Side-chain swaps in a minibinder against SlmA

The starting design was a helical minibinder of 85 residues, modelled with its first helix lying along a largely hydrophobic face of the target, the nucleoid occlusion factor SlmA from Eubacteriales. All structures and effects on binding here are a prediction model's presumably reasonable guesses, and none was measured.

Target sequence: MQVLKDEVRLQILQVAEKLFCEKGFLETTTRGIAKEVGISVSNLYLYYENKEMLFNAVADPIFHEFVTGFQKLMTHEDQTEELNQNISFVIGKMIAVSKGKFLLIFEKSKGTRYEGFREEIIALVQKHVMEQMNDKVDDKALMSKIFAQNLIEGIIAVVKAHGSEEELQQNLQHLTNFYAKGIRQFLK

Starting binder sequence: SFSIKAVVFFLLLQYLIFFRYYDPKQRRRSVRSAIKLLRDAKSEDPVKVARVARLFIRGVRKAKKDDGDDDDEDDELIAEFEALV

Predicted complex (target, then binder):
């Protein structure tokens, strides 16, 4: 008789998070997770029916942490300087726990329902910027796409870079200032 | 069509930018765009849509007070968000 234990479930989640963050969804196996936890694959399946459900059990709380962090930032009254530091602060808080949490959602989720998330954010940023562009921009679709893609790729590159939490926050601030100042001349 | 997760994440980020960098005209244009995104996503997750809509209602009311502008457009935008709640 198998009795489900909260301690084992937490161990499975911790090991799964580690391996998904290191290798990504596609390259992580339930056999590899079970081995590192020290249980059988059959025992792991008693807790999580398949790899996708296990990935969701890891990724959904991480996504919620991002959402909760943004909601907290939205309740602050004085945010102009804090907005640039707050984007860096939210990303920096996730990195203080693990760079892997941010990158899990944005880079390590191929094969899951999060696979398209990065491209959807780029498309939403593009749509938003294109709607704000003035008539001096000849090819709004192209220029908004370039802006959106390069901004999101730049943020990911900063998160992946080696360095202290302070260096990461400074680089995010430099990046966002660069893009904010550069695009303003093309906005209504 | 965008997933509810992407829409929610983006709109929270837009809200942060919207109230910091935009003049009232840009703000209203951005808010109209947000209403359309939430309306399209409502069938997928009406609870999350309502939650985000309430945040935008709060933000538009605050911006209306801060601008000191008696503008019926802000009231119309608030009413559109209220329909999503």
């Amino acid at each position: 008789m198998q009795v489900l234990k909260d301690e084992v479930r937490l161990q499975i989640l911790q090991v799964a998070e580690k391996l998904f963050c290191e290798k990504g969804f596609l390259e992580t196996t339930t056999r590899g997770i079970a081995k590192e936890v020290g249980i059988s694959v059959s025992n792991l399946y008693l807790y999580y029916e398949n790899k996708e459900m296990l990935f969701n059990a890891v990724a959904d709380p991480i996504f919620h942490e991002f959402v909760t962090g943004f909601q907290k930032l939205m309740t602050h009254e004085d945010q102009t300087e804090e907005l640039n530091q707050n984007i860096s602060f939210v990303i920096g808080k996730m990195i203080a726990v693990s760079k892997g949490k941010f990158l899990l959602i944005f880079e390590k989720s191929k094969g899951t329902r999060y696979e398209g998330f990065r491209e959807e954010i780029i498309a939403l940023v593009q749509k938003h910027v294109m709607e704000q562009m003035n008539d001096k921009v000849d090819d709004k679709a192209l220029m908004s796409k370039i802006f959106a893609q390069n901004l999101i790729e730049g943020i990911i590159a900063v998160v992946k870079a080696h360095g202290s939490e302070e260096e990461l926050q400074q680089n995010l601030q430099h990046l966002t200032n660069f893009y904010a100042k550069g695009i303003r001349q093309f906005l209504k | 069509s965008f997933s509810i997760k992407a829409v929610v994440f983006f709109l929270l980020l837009q809200y942060l930018i919207f109230f910091r960098y935009y003049d009232p005209k840009q703000r209203r244009r951005s808010v109209r765009s947000a209403i359309k995104l939430l309306r399209d996503a409502k069938s997928e997750d009406p609870v999350k849509v309502a939650r985000v809509a309430r945040l935008f209602i709060r933000g538009v009311r605050k911006a209306k007070k801060d601008d000191g502008d008696d503008d019926d457009e802000d009231d119309e935008l608030i009413a559109e968000f209220e329909a999503l709640v």

The first helix met target residues including Phe63, Phe70, Phe117, Leu124 and His128. The loop before it was hydrogen-bonded to target Glu120, while the second and third helices reached target Leu124 and Met74, respectively. Each new design was made from the best so far, called the template.

The first design combined p.Phe9Asn and p.Gln14Leu. Binder Phe9 had sat among target Phe63, Phe70, Phe106, Phe117 and Ile121, and binder Gln14 against target His128. Computed binding went down sharply, and the binder could not be placed reliably. A polar amide probably suited the hydrophobic cluster poorly, although this design did not separate the two swaps.

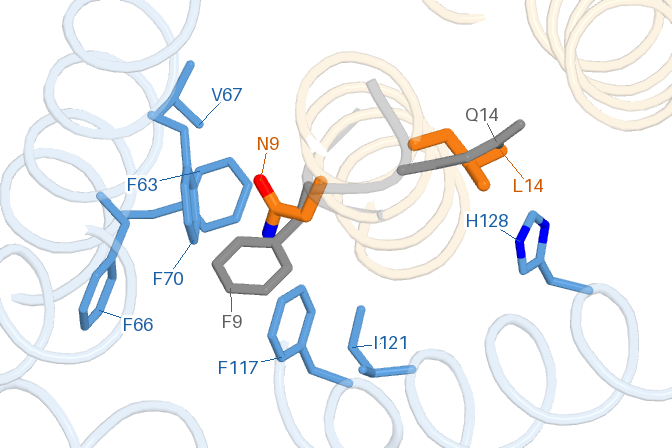
Swaps p.Phe9Asn and p.Gln14Leu overlaid on the template's pose, with old side chains gray, new ones orange, and target residues including Phe63, Phe117 and His128 blue. Only one of the repeated predictions is pictured each time, with dashes for its possible hydrogen bonds; the text goes by what most predictions agree on, which may be fewer bonds.

The next design paired p.Ala6Lys with p.Phe9Ile. Binder Ala6 had rested on target Phe117 and Glu120, beside the cluster holding binder Phe9. This design ranked far worse and gave no dependable binding arrangement. Lysine may have crowded a tight site, isoleucine may have failed to replace the ring, or both.

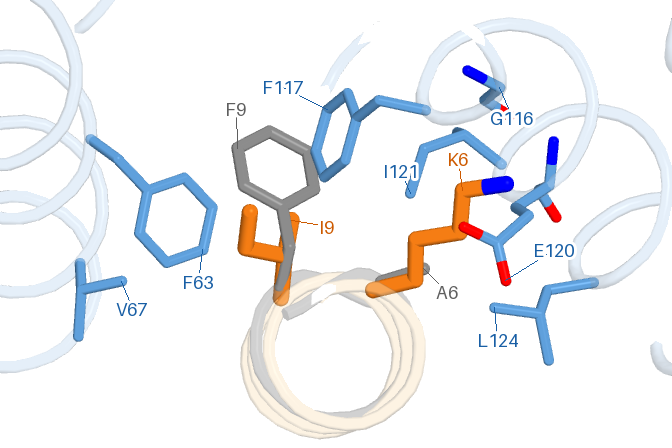
Swaps p.Ala6Lys and p.Phe9Ile overlaid on the template's pose, near target Phe117, Glu120 and Ile121.

The swaps p.Ser1Tyr and p.Val7Ile altered residues that had only grazed target Glu120 and Leu124, respectively. Computed binding was essentially unchanged, and the template was retained. The binder sat differently, and neither new side chain found a lasting partner, suggesting that these positions contributed little.

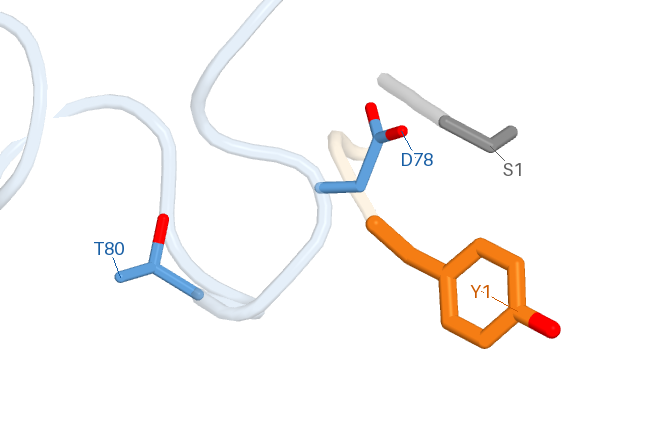
Swap p.Ser1Tyr, with the old binder overlaid on the new pose, near target Asp78 and Thr80.

Next, p.Ile17Phe and p.Lys48Leu changed residues in the first and third helices, neither of which had touched the target consistently. The modelled interaction got stronger, and this design became the template. Binder Phe17 now reached target Ile87, and binder Leu48 lay against target Phe63 and His64. Binder Phe9 also exchanged target Phe63 and Phe70 for Phe102. Wider hydrophobic coverage probably helped, but neither swap could be credited alone.

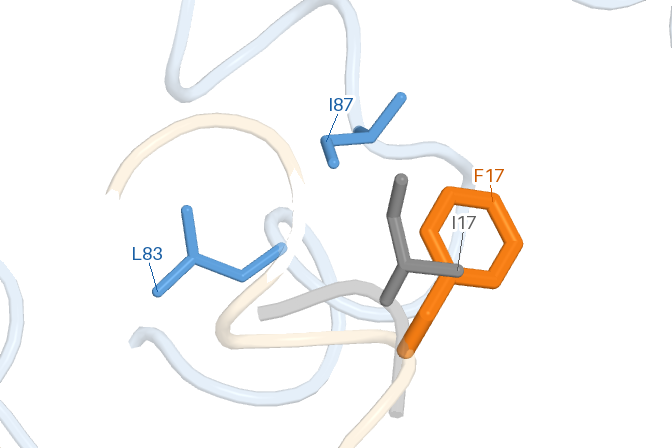
Swap p.Ile17Phe beside target Leu83 and Ile87.

The swap p.Ala6His enlarged a residue lying against target Phe117, Glu120 and Ile121. The design was predicted to bind more weakly. Histidine kept those neighbours and hydrogen-bonded to target Glu120, but binder Ser3 lost its bonds to that glutamate. The bulkier residue apparently gained its bond at the expense of a better arrangement.

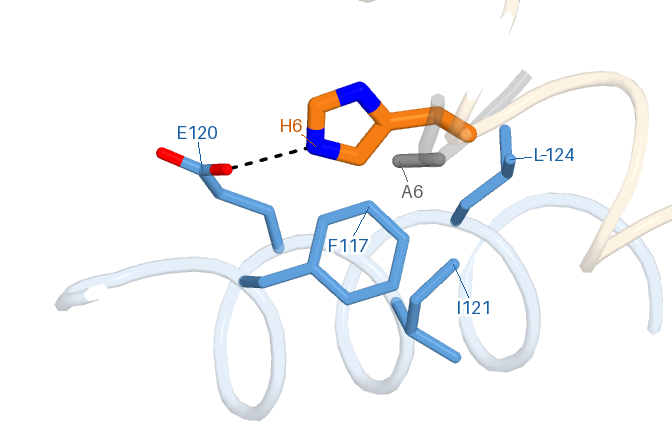
Swap p.Ala6His among target Phe117, Glu120, Ile121 and Leu124.

With p.Phe9Ser, a small hydroxyl-bearing residue replaced the ring that now touched target Phe66, Phe102, Phe117 and Ile121. Computed binding fell steeply, and no trustworthy complex emerged. This single swap tied the loss to binder position 9, where serine presumably left a hydrophobic pocket unfilled.

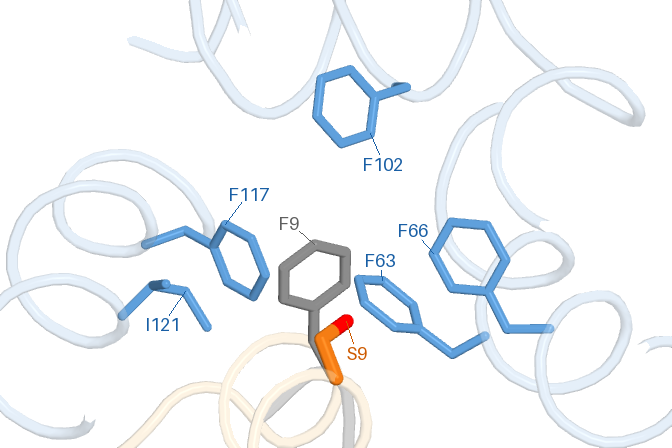
Swap p.Phe9Ser overlaid on the template's pose, among target Phe66, Phe102, Phe117 and Ile121.

In the binder's opening loop, p.Ser3Arg replaced a serine that bonded to target Glu120 through both backbone and side chain. The design ranked worse. Arginine formed a salt bridge with the glutamate, but the serine's hydrogen bonds were gone, and binder Phe2 moved from target Ala123 and Leu124 to Tyr114, Gly116 and Phe117. A long, flexible side chain probably positioned the loop less well despite its complementary charge.

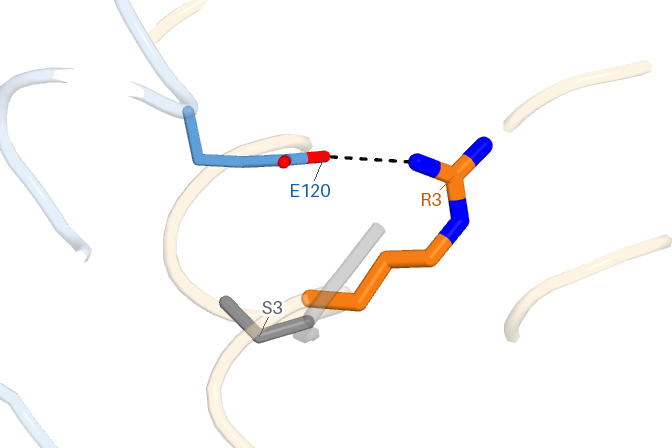
Swap p.Ser3Arg beside target Glu120.

The swap p.Asp45Arg reversed the charge of a loop residue that had brushed target His64. The modelled interaction got weaker. Arginine found no stable partner, binder Leu48 left target Phe63 and His64, and binder Tyr22 lost its hydrogen bond to target His128. The effect seemed indirect, through a shift for which new contacts elsewhere did not compensate.

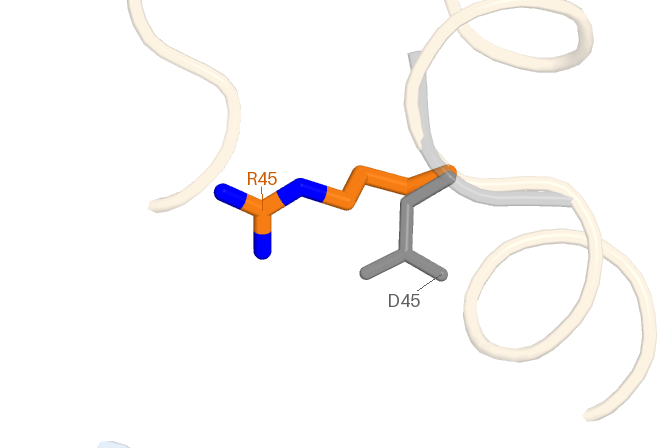
Swap p.Asp45Arg, with the old binder overlaid on the new pose.

Another design carried p.Lys5Tyr. The lysine had lain against target Phe63, Tyr114 and Phe117, with its positive charge near target Arg113. Computed binding went up, and the swap joined the template. Tyrosine kept the aromatic neighbours and hydrogen-bonded to the arginine, probably turning a repulsion into an attraction while offering a ring to the surrounding rings.

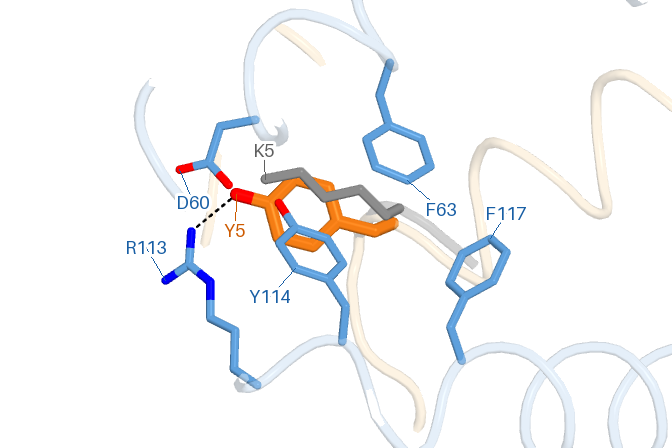
Swap p.Lys5Tyr among target Phe63, Arg113, Tyr114 and Phe117.

The swap p.Phe2Leu changed a loop residue spanning target Glu120, Ala123 and Leu124. This design was predicted to bind more weakly. Leucine reached only target Leu124, and the backbone of binder Ser3 lost its bond to target Glu120. The broader ring had likely both covered the surface and steadied the loop.

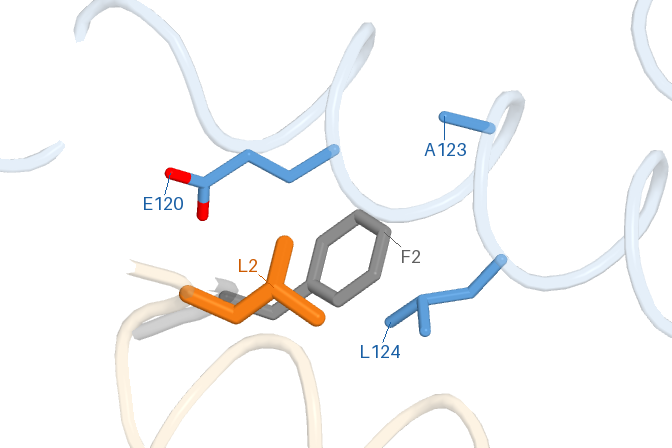
Swap p.Phe2Leu beside target Glu120, Ala123 and Leu124.

In the first helix, p.Leu16Phe replaced a leucine touching target Met74, Ile87 and Val90. The design ranked about level with the template and was not adopted. Of those partners the ring kept only target Ile87, so its extra bulk apparently brought no net benefit in this setting.

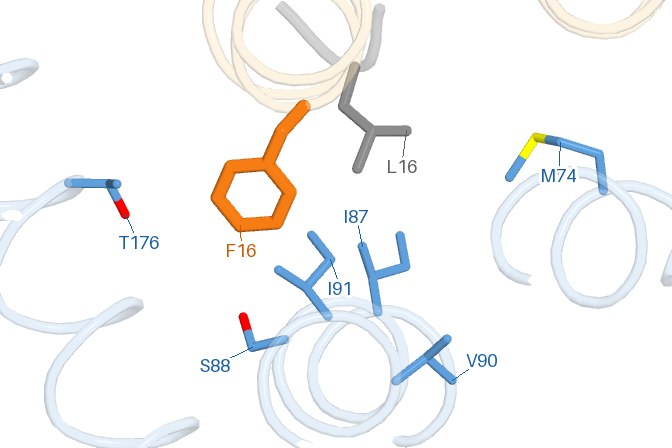
Swap p.Leu16Phe near target Met74, Ile87, Val90 and Ile91.

The swaps p.Gln14Leu and p.Leu16Phe were then made together. Binder Gln14 had only skimmed target His128, while binder Leu16 still met target Met74, Ile87 and Val90. The design was predicted to bind more tightly, and both swaps entered the template. Binder Leu14 settled against target His128, binder Phe16 fitted among target Phe70, Ile87 and Ile91, and binder Arg58 gained a hydrogen bond to target Thr75. Since p.Leu16Phe alone had been neutral, the gain appeared to need Leu14, perhaps for its nonpolar contact with the histidine ring. Whether it also needed Phe16 was not tested.

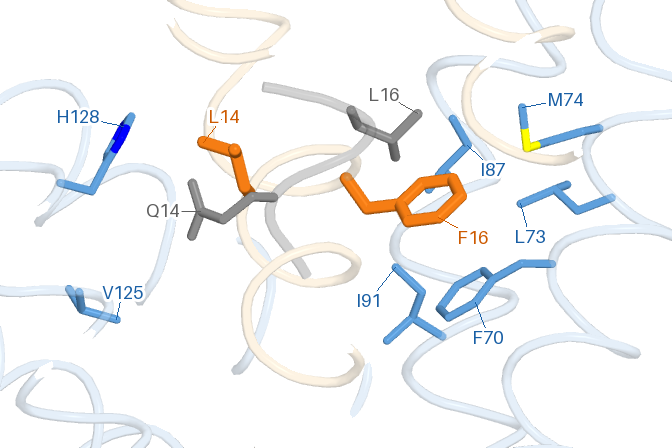
Swaps p.Gln14Leu and p.Leu16Phe with target Phe70, Ile87, Ile91 and His128.

The swap p.Leu12Phe enlarged a residue resting on target Phe66 and Phe70. Computed binding held roughly steady, and the template kept its leucine. The ring added target Val67 and binder Phe17 gained target Phe147 and Tyr179, but binder Arg58 lost its bond to target Thr75. These changes may have cancelled out.

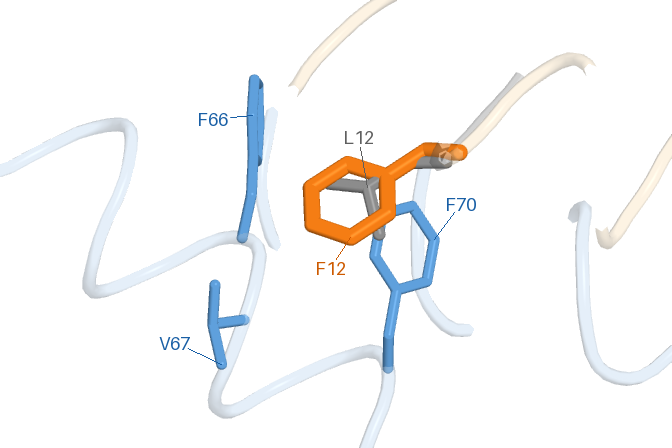
Swap p.Leu12Phe beside target Phe66, Val67 and Phe70.

In the second helix, p.Leu37Val shortened a side chain that touched target Leu124. The modelled interaction got much weaker. Valine made no lasting contact, and the hydrogen bonds from binder Tyr22 and Arg58 to target His128 and Thr75 disappeared. Valine's shorter reach and poorer fit to helices may have unsettled the binder well beyond this site.

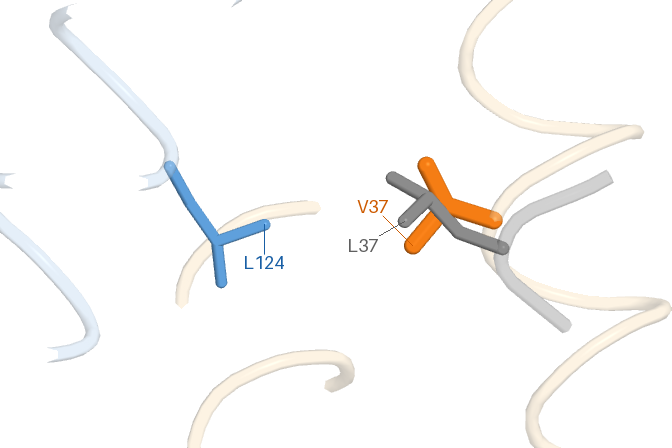
Swap p.Leu37Val beside target Leu124.

In the third helix, p.Arg51Tyr replaced an arginine that lay on target Val67 and hydrogen-bonded to target His64, Thr68 and Gln71. Computed binding went down. Tyrosine rested against target Val67, Thr68 and Gln71 but made none of those bonds. A rigid ring with one hydroxyl probably could not stand in for arginine's spread of hydrogen-bond donors.

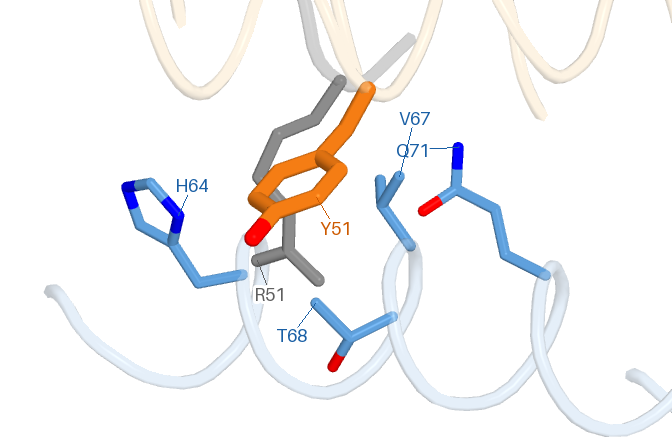
Swap p.Arg51Tyr among target His64, Val67, Thr68 and Gln71.

A further design joined p.Phe9Ser with p.Phe18Trp. Binder Phe9 had been enclosed by target Phe102, Phe106, Phe117 and Ile121, and binder Phe18 had touched target Phe147. The design ranked far worse, and its position on the target was uncertain. The earlier serine result suggested that losing Phe9 was enough to explain this, leaving the tryptophan's effect unknown.

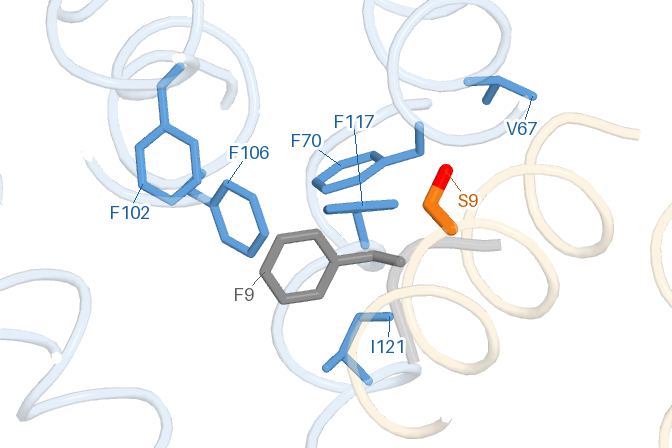
Swap p.Phe9Ser among target Phe102, Phe106, Phe117 and Ile121.

The best design overall carried p.Lys5Tyr, p.Gln14Leu, p.Leu16Phe, p.Ile17Phe and p.Lys48Leu. It ranked far better than the starting design, and its interface was predicted with confidence.

Final binder sequence: SFSIYAVVFFLLLLYFFFFRYYDPKQRRRSVRSAIKLLRDAKSEDPVLVARVARLFIRGVRKAKKDDGDDDDEDDELIAEFEALV

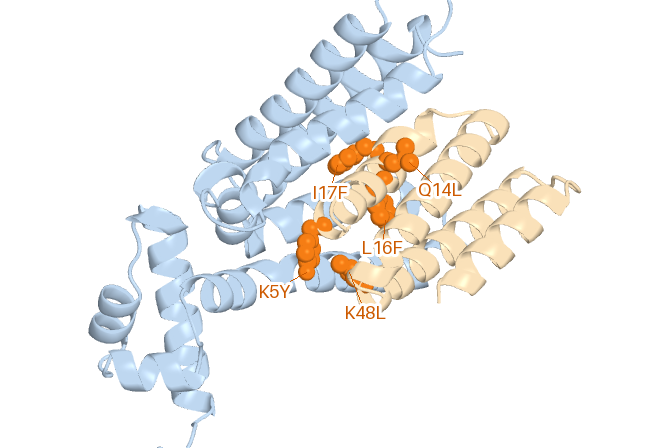
The whole final complex, with the target pale blue, the binder pale orange and side chains that differ from the start as orange spheres.

Overall, the predictions favored a hydrophobic helix anchored by binder Phe9 in the pocket formed by target Phe102, Phe106, Phe117 and Ile121. They preferred tyrosine to lysine at binder position 5, next to target Arg113 and its aromatic neighbours. They also favored nonpolar residues that arrived in pairs: binder Leu14 and Phe16 against target His128 and the Phe70, Ile87 and Ile91 patch, and binder Phe17 and Leu48, which ended against target Thr176 and the Phe63 and His64 patch, respectively.

Around that core, the predictions favored keeping binder Phe2, Ser3 and a small Ala6 near target Glu120, binder Leu37 within reach of target Leu124, and binder Arg51 bonded to target His64, Thr68 and Gln71. The changes to avoid were chiefly removing the ring at binder position 9 or shortening Leu37, followed by shrinking Phe2, enlarging position 3 or 6, placing arginine at 45, and trading the hydrogen bonds of Arg51 for aromatic contact.